# Shaping a minibinder for the UPF0102 protein GXZ86_02520

The target is GXZ86_02520, a UPF0102 protein from Eubacteriales, or possibly one domain of it. Its site combines a strand near the C-terminus, a neighbouring helical surface and nearby loops.

Target sequence: MKKSYEKGLQGEQIAAQYLEAIGYKILKTRYRIIGGEIDLIVKDGDVTCFVEVKYRPDARLGDALDAITEKKLARIAYAKKVWLQEHPATKTRTDIVEITRAGVRLLKGE

Starting 80-residue minibinder: MSEDRPARVGVKQGGDQLLVFVERYTEDGRPEIWMIHYSPDPDAPPMSVVEALREGREPPEDVPEEVRELFEEAIEEYLR

Co-folded model of the target and the binder:
């Protein structure tokens, strides 16, 4: 049970466990469509959050947030659009979860 | 108009593990939450800043000192 984040879990599953523990509701993990994908979609109260997960077990916390490429940004934007057509929301946010050996960091977007 | 907002520490207990989290803001005002699970099991990842300090290893320098201190204080109170 608690060993799942310790042994071979992908970063998305670890992030979901931490976000759930602090009270977020997991709506979807690894949302994949033709032309787009989103690592996690969660609810923080009435805010729908689209989460990018950075899994860097060898990196120092807070130091290795790679820039997201323009192509990846377009894929994320398309997946958000499709999700929102099927699941309308009035408040949305884009967040980053960074997972390193030192711990987990949630950086909330605008 | 910069204004310091104090960090807030929270603790949730789940079975034999402790979730410690620190809510704070970056210098440009973005909310962030730093989170660790503390366990006495030496095989439990991710390794926390507190475990690094206890083993005499230097903590990652990218973890704010305030966060590190609050993690350690929360864990010490739990172990008391």
């Amino acid at each position: 049970m608690k060993k799942s984040y310790e042994k071979g879990l992908q970063g998305e599953q670890i992030a979901a466990q931490y976000l759930e523990a602090i009270g977020y509701k997991i709506l979807k993990t690894r949302y994949r469509i033709i032309g787009g994908e989103i690592d996690l979609i969660v609810k923080d109260g009435d805010v729908t959050c689209f989460v990018e997960v950075k899994y860097r077990p060898d990196a120092r916390l807070g130091d290795a947030l790679d820039a997201i490429t323009e192509k990846k940004l377009a894929r994320i934007a398309y997946a958000k659009k499709v999700w929102l057509q099927e699941h309308p929301a009035t408040k949305t946010r884009t967040d980053i979860v960074e997972i390193t050996r030192a711990g987990v960091r949630l950086l909330k977007g605008e | 108009m910069s204004e310091d907002r104090p960090a807030r520490v929270g603790v949730k207990q789940g079975g034999d593990q402790l979730l410690v989290f620190v809510e704070r803001y970056t210098e440009d005002g973005r909310p962030e939450i730093w989170m660790i699970h503390y366990s006495p099991d030496p095989d439990a990842p991710p390794m926390s800043v507190v475990e690094a300090l206890r083993e005499g290893r230097e903590p990652p320098e990218d973890v704010p000192e305030e966060v590190r201190e609050l993690f350690e204080e929360a864990i010490e109170e739990y172990l008391r």

All structures and outcomes here are computed, so experiments might tell a different story.

At the start, the binder's third strand pairs with the target's strand: Pro31, Ile33 and Met35 form backbone hydrogen bonds with target Lys108, Leu106 and Val104, respectively. Substitutions are always in the binder, and each variant is built on and compared with the best design so far.

## The binder's sheet

Problem: Binder Leu19 rests against target Tyr18 and Ala21. Binder Arg30 lies on target Leu107 and hydrogen-bonds to the Lys108 backbone, while binder Glu61 has no lasting contact. How does p.Leu19Ile + p.Arg30His + p.Glu61Asp change affinity?

Solution: It is predicted to lower it. Ile19 keeps the same partners, but His30 moves to target Glu110. The pose shifts, binder Lys12 loses its bond to target Ala21, and binder Glu23 gains a salt bridge to target Lys108. The lost contacts may outweigh the gain, though no single substitution can be blamed.

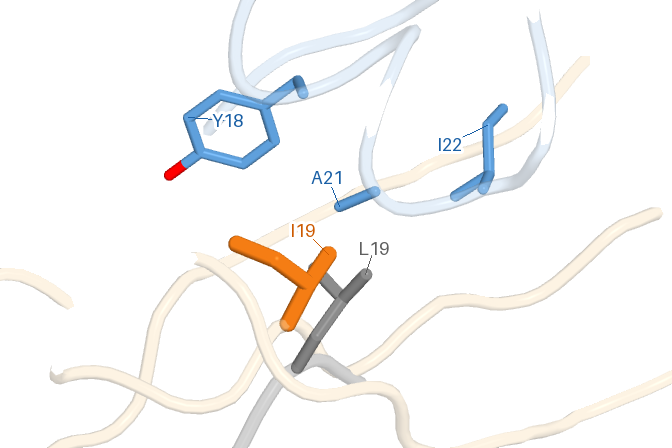
The p.Leu19Ile substitution, old side chain gray and new orange, beside target Tyr18, Ala21 and Ile22 in blue. Dashes in these pictures mark polar contacts in a single prediction; the discussion ignores those that don't recur across predictions.

Problem: Consider p.Arg30Glu alone, replacing the arginine that meets target Leu107 and Lys108. Does it raise, lower, or preserve binding?

Solution: It sharply lowers predicted binding, and no reliable pose emerges. Glutamate is shorter, oppositely charged and cannot donate a hydrogen bond, so it probably cannot hold this end of the strand as arginine does.

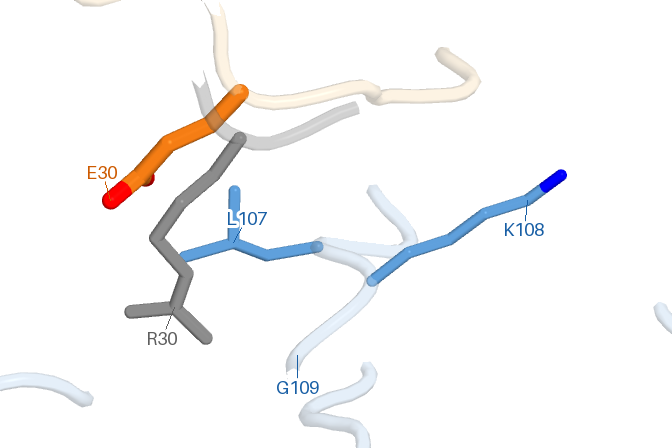
The p.Arg30Glu substitution beside target Leu107, Lys108 and Gly109.

Problem: Binder Met35 nestles among target Tyr18, Ile22 and Val104. What verdict would you give p.Met35Thr?

Solution: Very unfavourable; modelled binding falls steeply, and the binder's placement becomes uncertain. Short, polar threonine probably leaves this hydrophobic space between helix and strand unfilled.

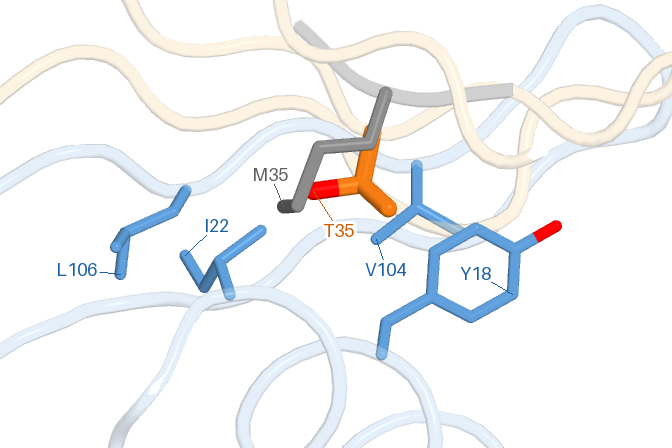
The p.Met35Thr variant laid onto the earlier pose, with target Tyr18, Ile22, Val104 and Leu106.

Problem: Binder Lys12, on the first strand, hydrogen-bonds to the backbone of target Ala21. How does p.Lys12Ile change affinity?

Solution: Expected affinity drops greatly, with no dependable pose. Isoleucine lacks lysine's reach and its amino group, which suggests that a polar contact here helps position the binder.

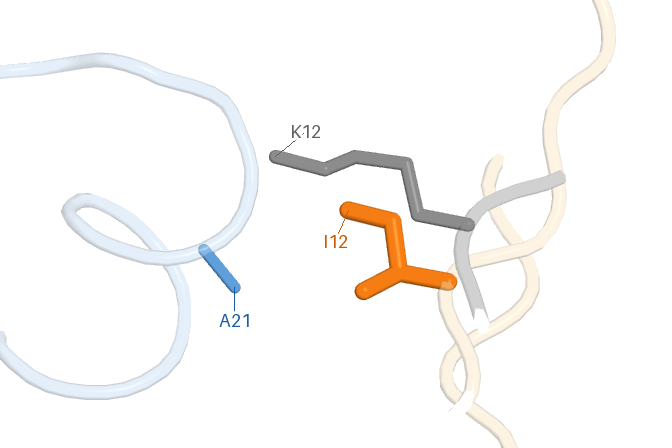
The p.Lys12Ile substitution beside target Ala21.

## The loop after the third strand, and its neighbours

Problem: Consider p.Met47Pro, at a loop residue that leans on target Arg101. Does it raise, lower, or preserve binding?

Solution: It raises predicted binding and is carried forward. The pose shifts and Pro47 has no persistent partner, so contacts do not explain the gain. Proline may stiffen the loop in a useful shape.

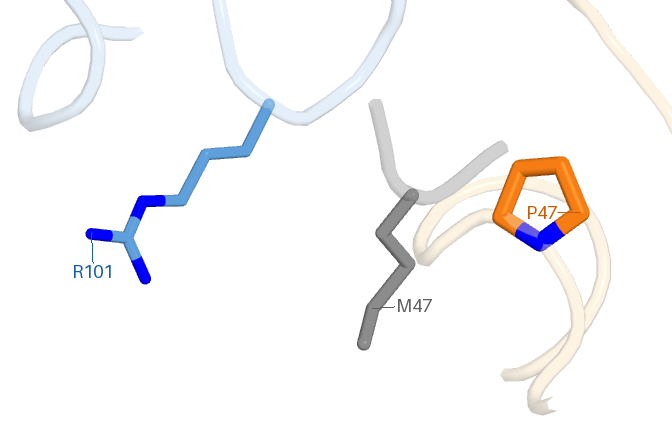
The p.Met47Pro substitution beside target Arg101.

Problem: Binder Leu18, on the second strand, and Pro42, in the loop, make no lasting contact, while Val49 now touches target Ala102. What verdict would you give p.Leu18Tyr + p.Pro42Asn + p.Val49Ser?

Solution: Favourable; computed binding goes up, and all three are kept. Binder Tyr18 and Ser49 have no regular partners, but Asn42 meets target Lys3 and forms backbone hydrogen bonds with Ser4 and Tyr5. In the shifted pose, binder His37 trades a hydrogen bond to target Tyr18 for contacts with Lys3 and Tyr5, and binder Lys12 and Leu19 lose their hold on target Ala21. Removing proline frees a backbone amide, which may permit the new pairing, though that substitution is not tested alone.

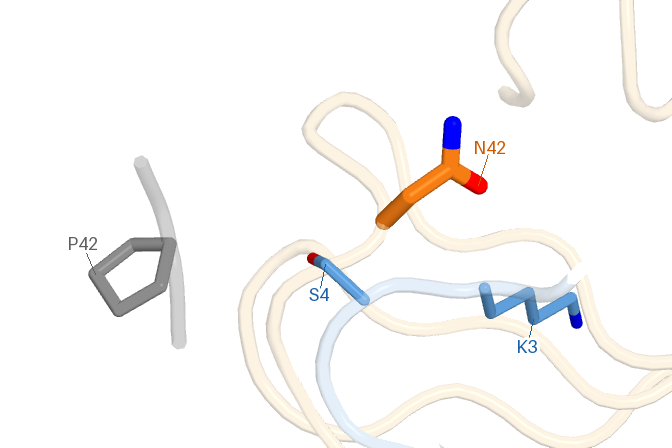
The p.Pro42Asn substitution with target Lys3 and Ser4, the old binder laid onto the new pose.

Problem: Binder Leu19 touches target Tyr18, Ala44 grazes target Tyr5, and Pro45 rests on target Tyr5 and Gln17. How does p.Leu19Tyr + p.Ala44Glu + p.Pro45Lys change affinity?

Solution: Predicted affinity falls a long way. Tyr19 hydrogen-bonds to target Gln17 and touches Tyr18 and Ala21, and the altered pose adds contacts with target Ile22 and Lys108. However, Glu44 and Lys45 find no partners, and binder His37 releases target Lys3 and Tyr5. Disturbing the loop may cost more than the sheet gains.

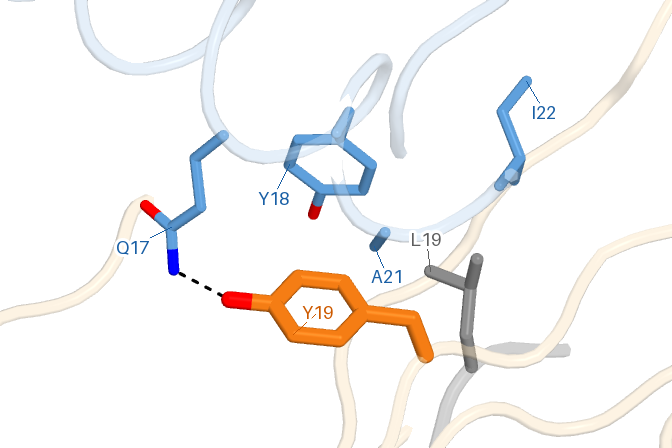
The p.Leu19Tyr substitution with target Gln17, Tyr18, Ala21 and Ile22.

Problem: Binder Thr26 brushes target Arg105 and Leu107, Arg30 holds target Leu107 and Lys108, and Ala44 grazes target Tyr5. Does p.Thr26Val + p.Arg30Ala + p.Ala44Met raise, lower, or preserve binding?

Solution: It greatly lowers modelled binding, leaving no trustworthy pose. Losing arginine is a plausible cause, given p.Arg30Glu, but the other substitutions may contribute.

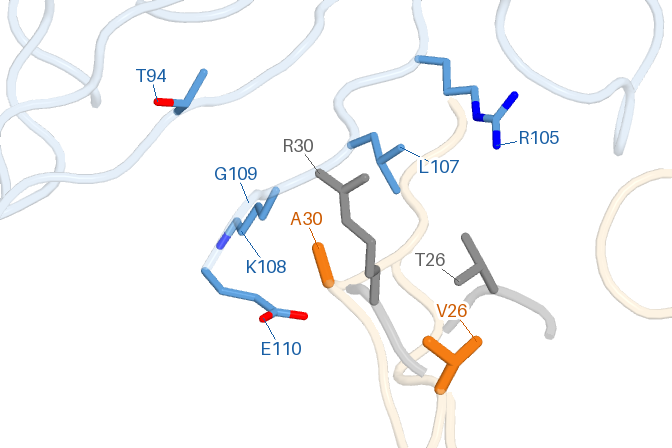
The p.Arg30Ala and p.Thr26Val substitutions laid onto the earlier pose, with target Thr94, Arg105, Leu107, Lys108, Gly109 and Glu110.

## The binder's helix and target Leu61

Problem: Binder Tyr78, in the helix, sits against target Leu61. What verdict would you give p.Tyr78Phe?

Solution: Unfavourable; predicted binding goes down. Phe78 still meets Leu61, while binder His37 loses target Lys3 and Tyr5. The local contacts do not explain why removing the hydroxyl matters.

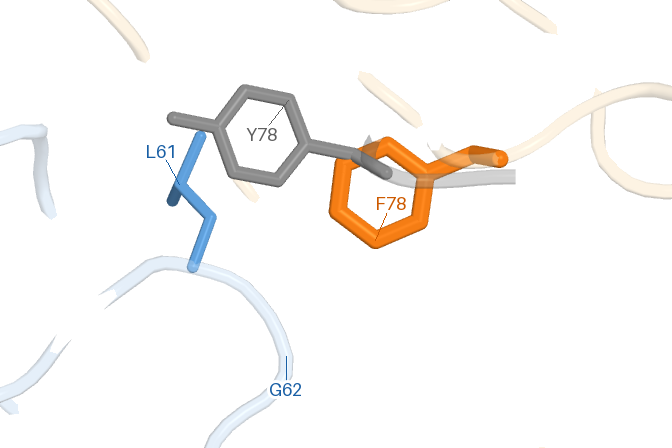
The p.Tyr78Phe substitution with target Leu61 and Gly62, the old binder laid onto the new pose.

Problem: Binder Lys12 now only skims target Ala21 and Ile22. Binder Glu77 grazes target Leu61, on which Tyr78 rests. How does p.Lys12Asp + p.Glu77Asp + p.Tyr78Phe change affinity?

Solution: It is expected to lower it severely. The pose moves, none of the new residues keeps a contact, and binder His37 again loses target Lys3 and Tyr5. The drop exceeds that of p.Tyr78Phe alone, implicating one or both aspartates; Asp12 would be a poor partner for a backbone carbonyl.

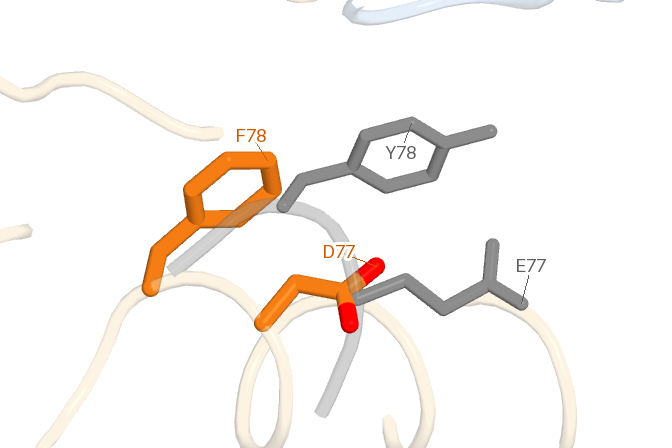
The p.Tyr78Phe and p.Glu77Asp substitutions, the old binder laid onto the new pose, with no target residue near enough to draw.

## The paired strands and their flanks

Problem: Consider p.Leu19Tyr + p.Arg30Val + p.Pro45Asn. Leu19 touches target Tyr18, Arg30 holds target Leu107 and Lys108, and Pro45 meets target Tyr5 and Gln17. Does binding rise, fall, or hold?

Solution: Computed binding falls heavily, and the complex cannot be placed with confidence. Valine offers neither arginine's length nor its hydrogen bonding, although the substitutions at 19 and 45 could also be responsible.

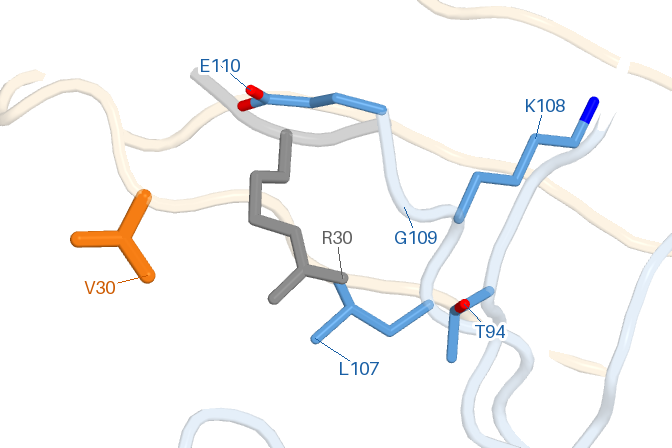
The p.Arg30Val substitution laid onto the earlier pose, with target Thr94, Leu107, Lys108, Gly109 and Glu110.

Problem: Binder Trp34 covers target Leu61 and Arg105, Met35 sits among target Tyr18, Ile22 and Val104, and Ala44 grazes target Tyr5. What verdict would you give p.Trp34Phe + p.Met35Leu + p.Ala44Glu?

Solution: Strongly unfavourable; predicted binding plunges, with no reliable pose. Both strand residues remain hydrophobic, so size and shape may matter too, though the added charge at 44 clouds that reading.

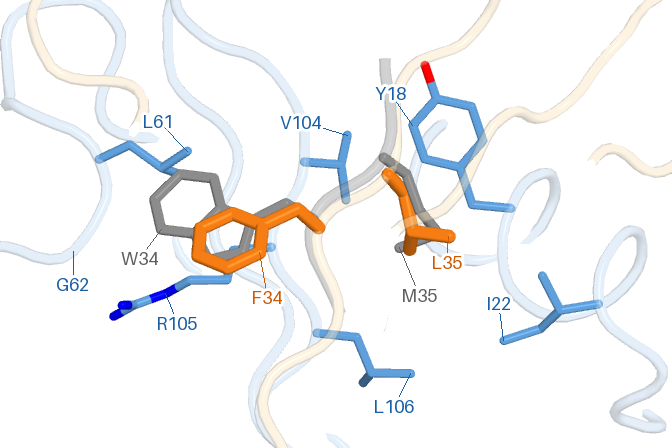
The p.Met35Leu and p.Trp34Phe substitutions with target Tyr18, Ile22, Leu61, Gly62, Val104, Arg105 and Leu106.

Problem: Binder Phe21, on the second strand, and Glu55, in the loop, currently lack stable contacts, while Tyr78 rests on target Leu61. How does p.Phe21Leu + p.Glu55Val + p.Tyr78Phe change affinity?

Solution: It is predicted to raise it, giving a new best design so far. Leu21 brushes target Ile22, Val55 has no partner, and Phe78 stays on target Leu61. Binder Lys12 regains its bond to target Ala21, which binder Pro46 now touches too, while Asn42 loses its backbone pairing with target Ser4 and Pro45 loosens from target Gln17. Since p.Tyr78Phe alone is unfavourable, the gain seems to need one or both companions. Perhaps the smaller Leu21 lets the sheet settle against the target helix.

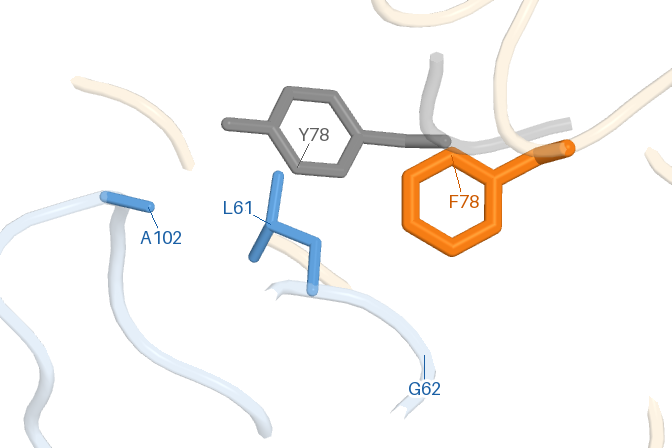
The p.Tyr78Phe substitution with target Leu61, Gly62 and Ala102.

Problem: Consider p.Met35Lys + p.Pro45Lys + p.Phe78Asn. Met35 contacts target Tyr18, Ile22 and Val104, Pro45 skims target Tyr5 and Gln17, and Phe78 meets target Leu61. Does it raise, lower, or preserve binding?

Solution: It lowers modelled binding drastically, and no convincing pose remains. Burying lysine's charge among hydrophobic residues is probably costly, and asparagine is likely a poor match for Leu61.

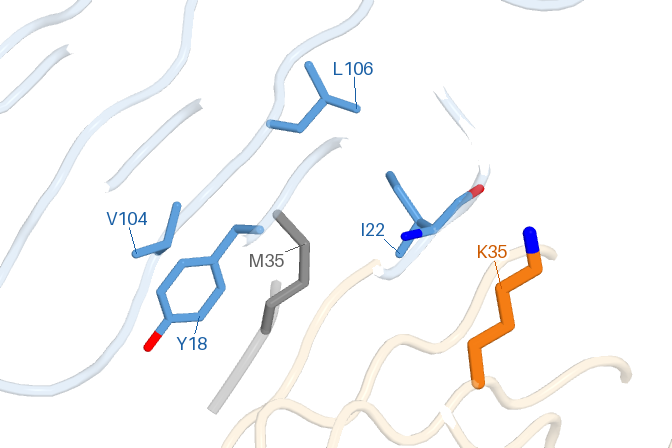
The p.Met35Lys substitution laid onto the earlier pose, with target Tyr18, Ile22, Val104 and Leu106.

Problem: Binder Trp34 covers target Leu61 and Arg105, His37 lies against target Tyr18, and Ser48 brushes target Ala21. What verdict would you give p.Trp34Asn + p.His37Trp + p.Ser48Met?

Solution: Very unfavourable; expected binding drops steeply, and the pose is uncertain. Asparagine gives up a broad aromatic surface, and tryptophan at 37 may crowd the target helix, but these effects cannot be separated.

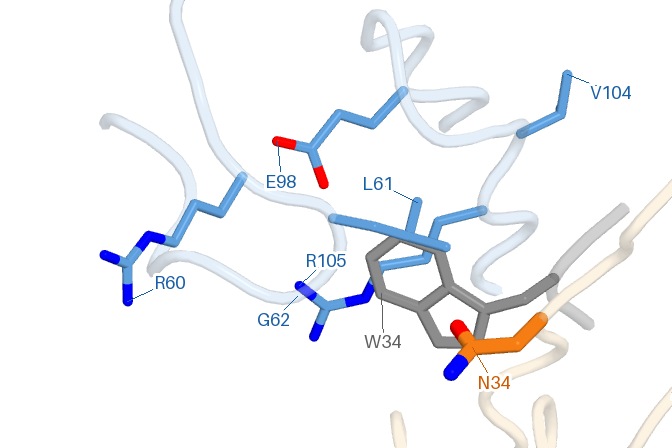
The p.Trp34Asn substitution with target Arg60, Leu61, Gly62, Glu98, Val104 and Arg105.

Problem: Binder Gly14, on the first strand, has no lasting target contact. How does p.Gly14Asp change affinity?

Solution: Predicted affinity falls greatly, although Asp14 finds no partner either. The pose shifts: binder Pro46 leaves target Tyr18 and Ala21, and Phe78 leaves target Leu61. New contacts from binder Leu21, Met35 and His37 do not compensate. Glycine may allow a local shape that aspartate disrupts.

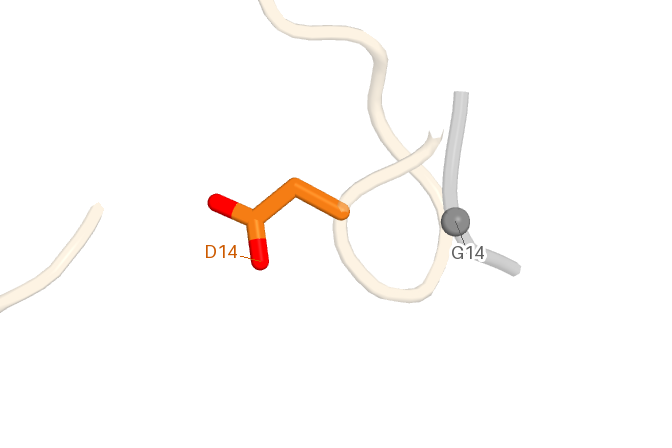
The p.Gly14Asp substitution, with no target residue near enough to draw.

## The whole interface

The best design overall carries p.Leu18Tyr + p.Phe21Leu + p.Pro42Asn + p.Met47Pro + p.Val49Ser + p.Glu55Val + p.Tyr78Phe. It is predicted to bind far better than the start, with a confidently modelled interface.

Final sequence: MSEDRPARVGVKQGGDQYLVLVERYTEDGRPEIWMIHYSPDNDAPPPSSVEALRVGREPPEDVPEEVRELFEEAIEEFLR

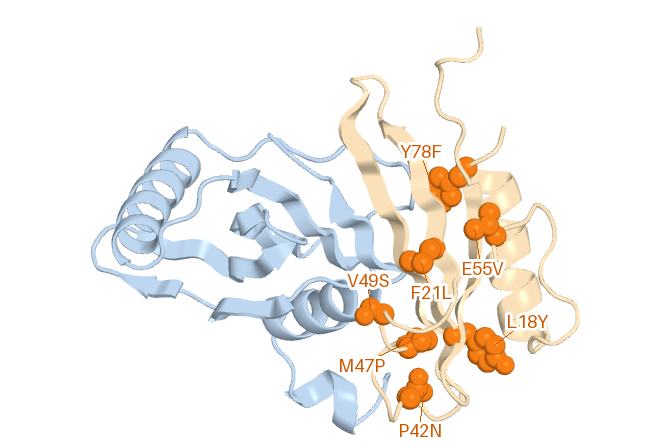
The final complex, target pale blue and binder pale orange, with side chains that differ from the start as orange spheres.

The predictions favour a binder whose Pro31, Ile33 and Met35 pair with the target's strand. Position 35 suits long, flexible, hydrophobic methionine, reaching target Tyr18, Ile22 and Val104. Long, positive hydrogen-bond donors suit the edges: Arg30 by target Leu107, and Lys12 by the target Ala21 backbone.

Binder Trp34 over target Leu61 and Arg105, and binder Leu19 and His37 against target Tyr18, also seem worth keeping, though the evidence comes from combined substitutions. Binder Glu32 forms a salt bridge with target Arg105 but is never varied. An aromatic ring at binder position 78 covers target Leu61, with phenylalanine coming out ahead only alongside other substitutions.

The predictions disfavour polar or charged residues at binder position 35, replacing Arg30 or Lys12, and aspartate in place of Gly14. They favour leaving the central strand intact and adjusting its surroundings, as with proline at 47.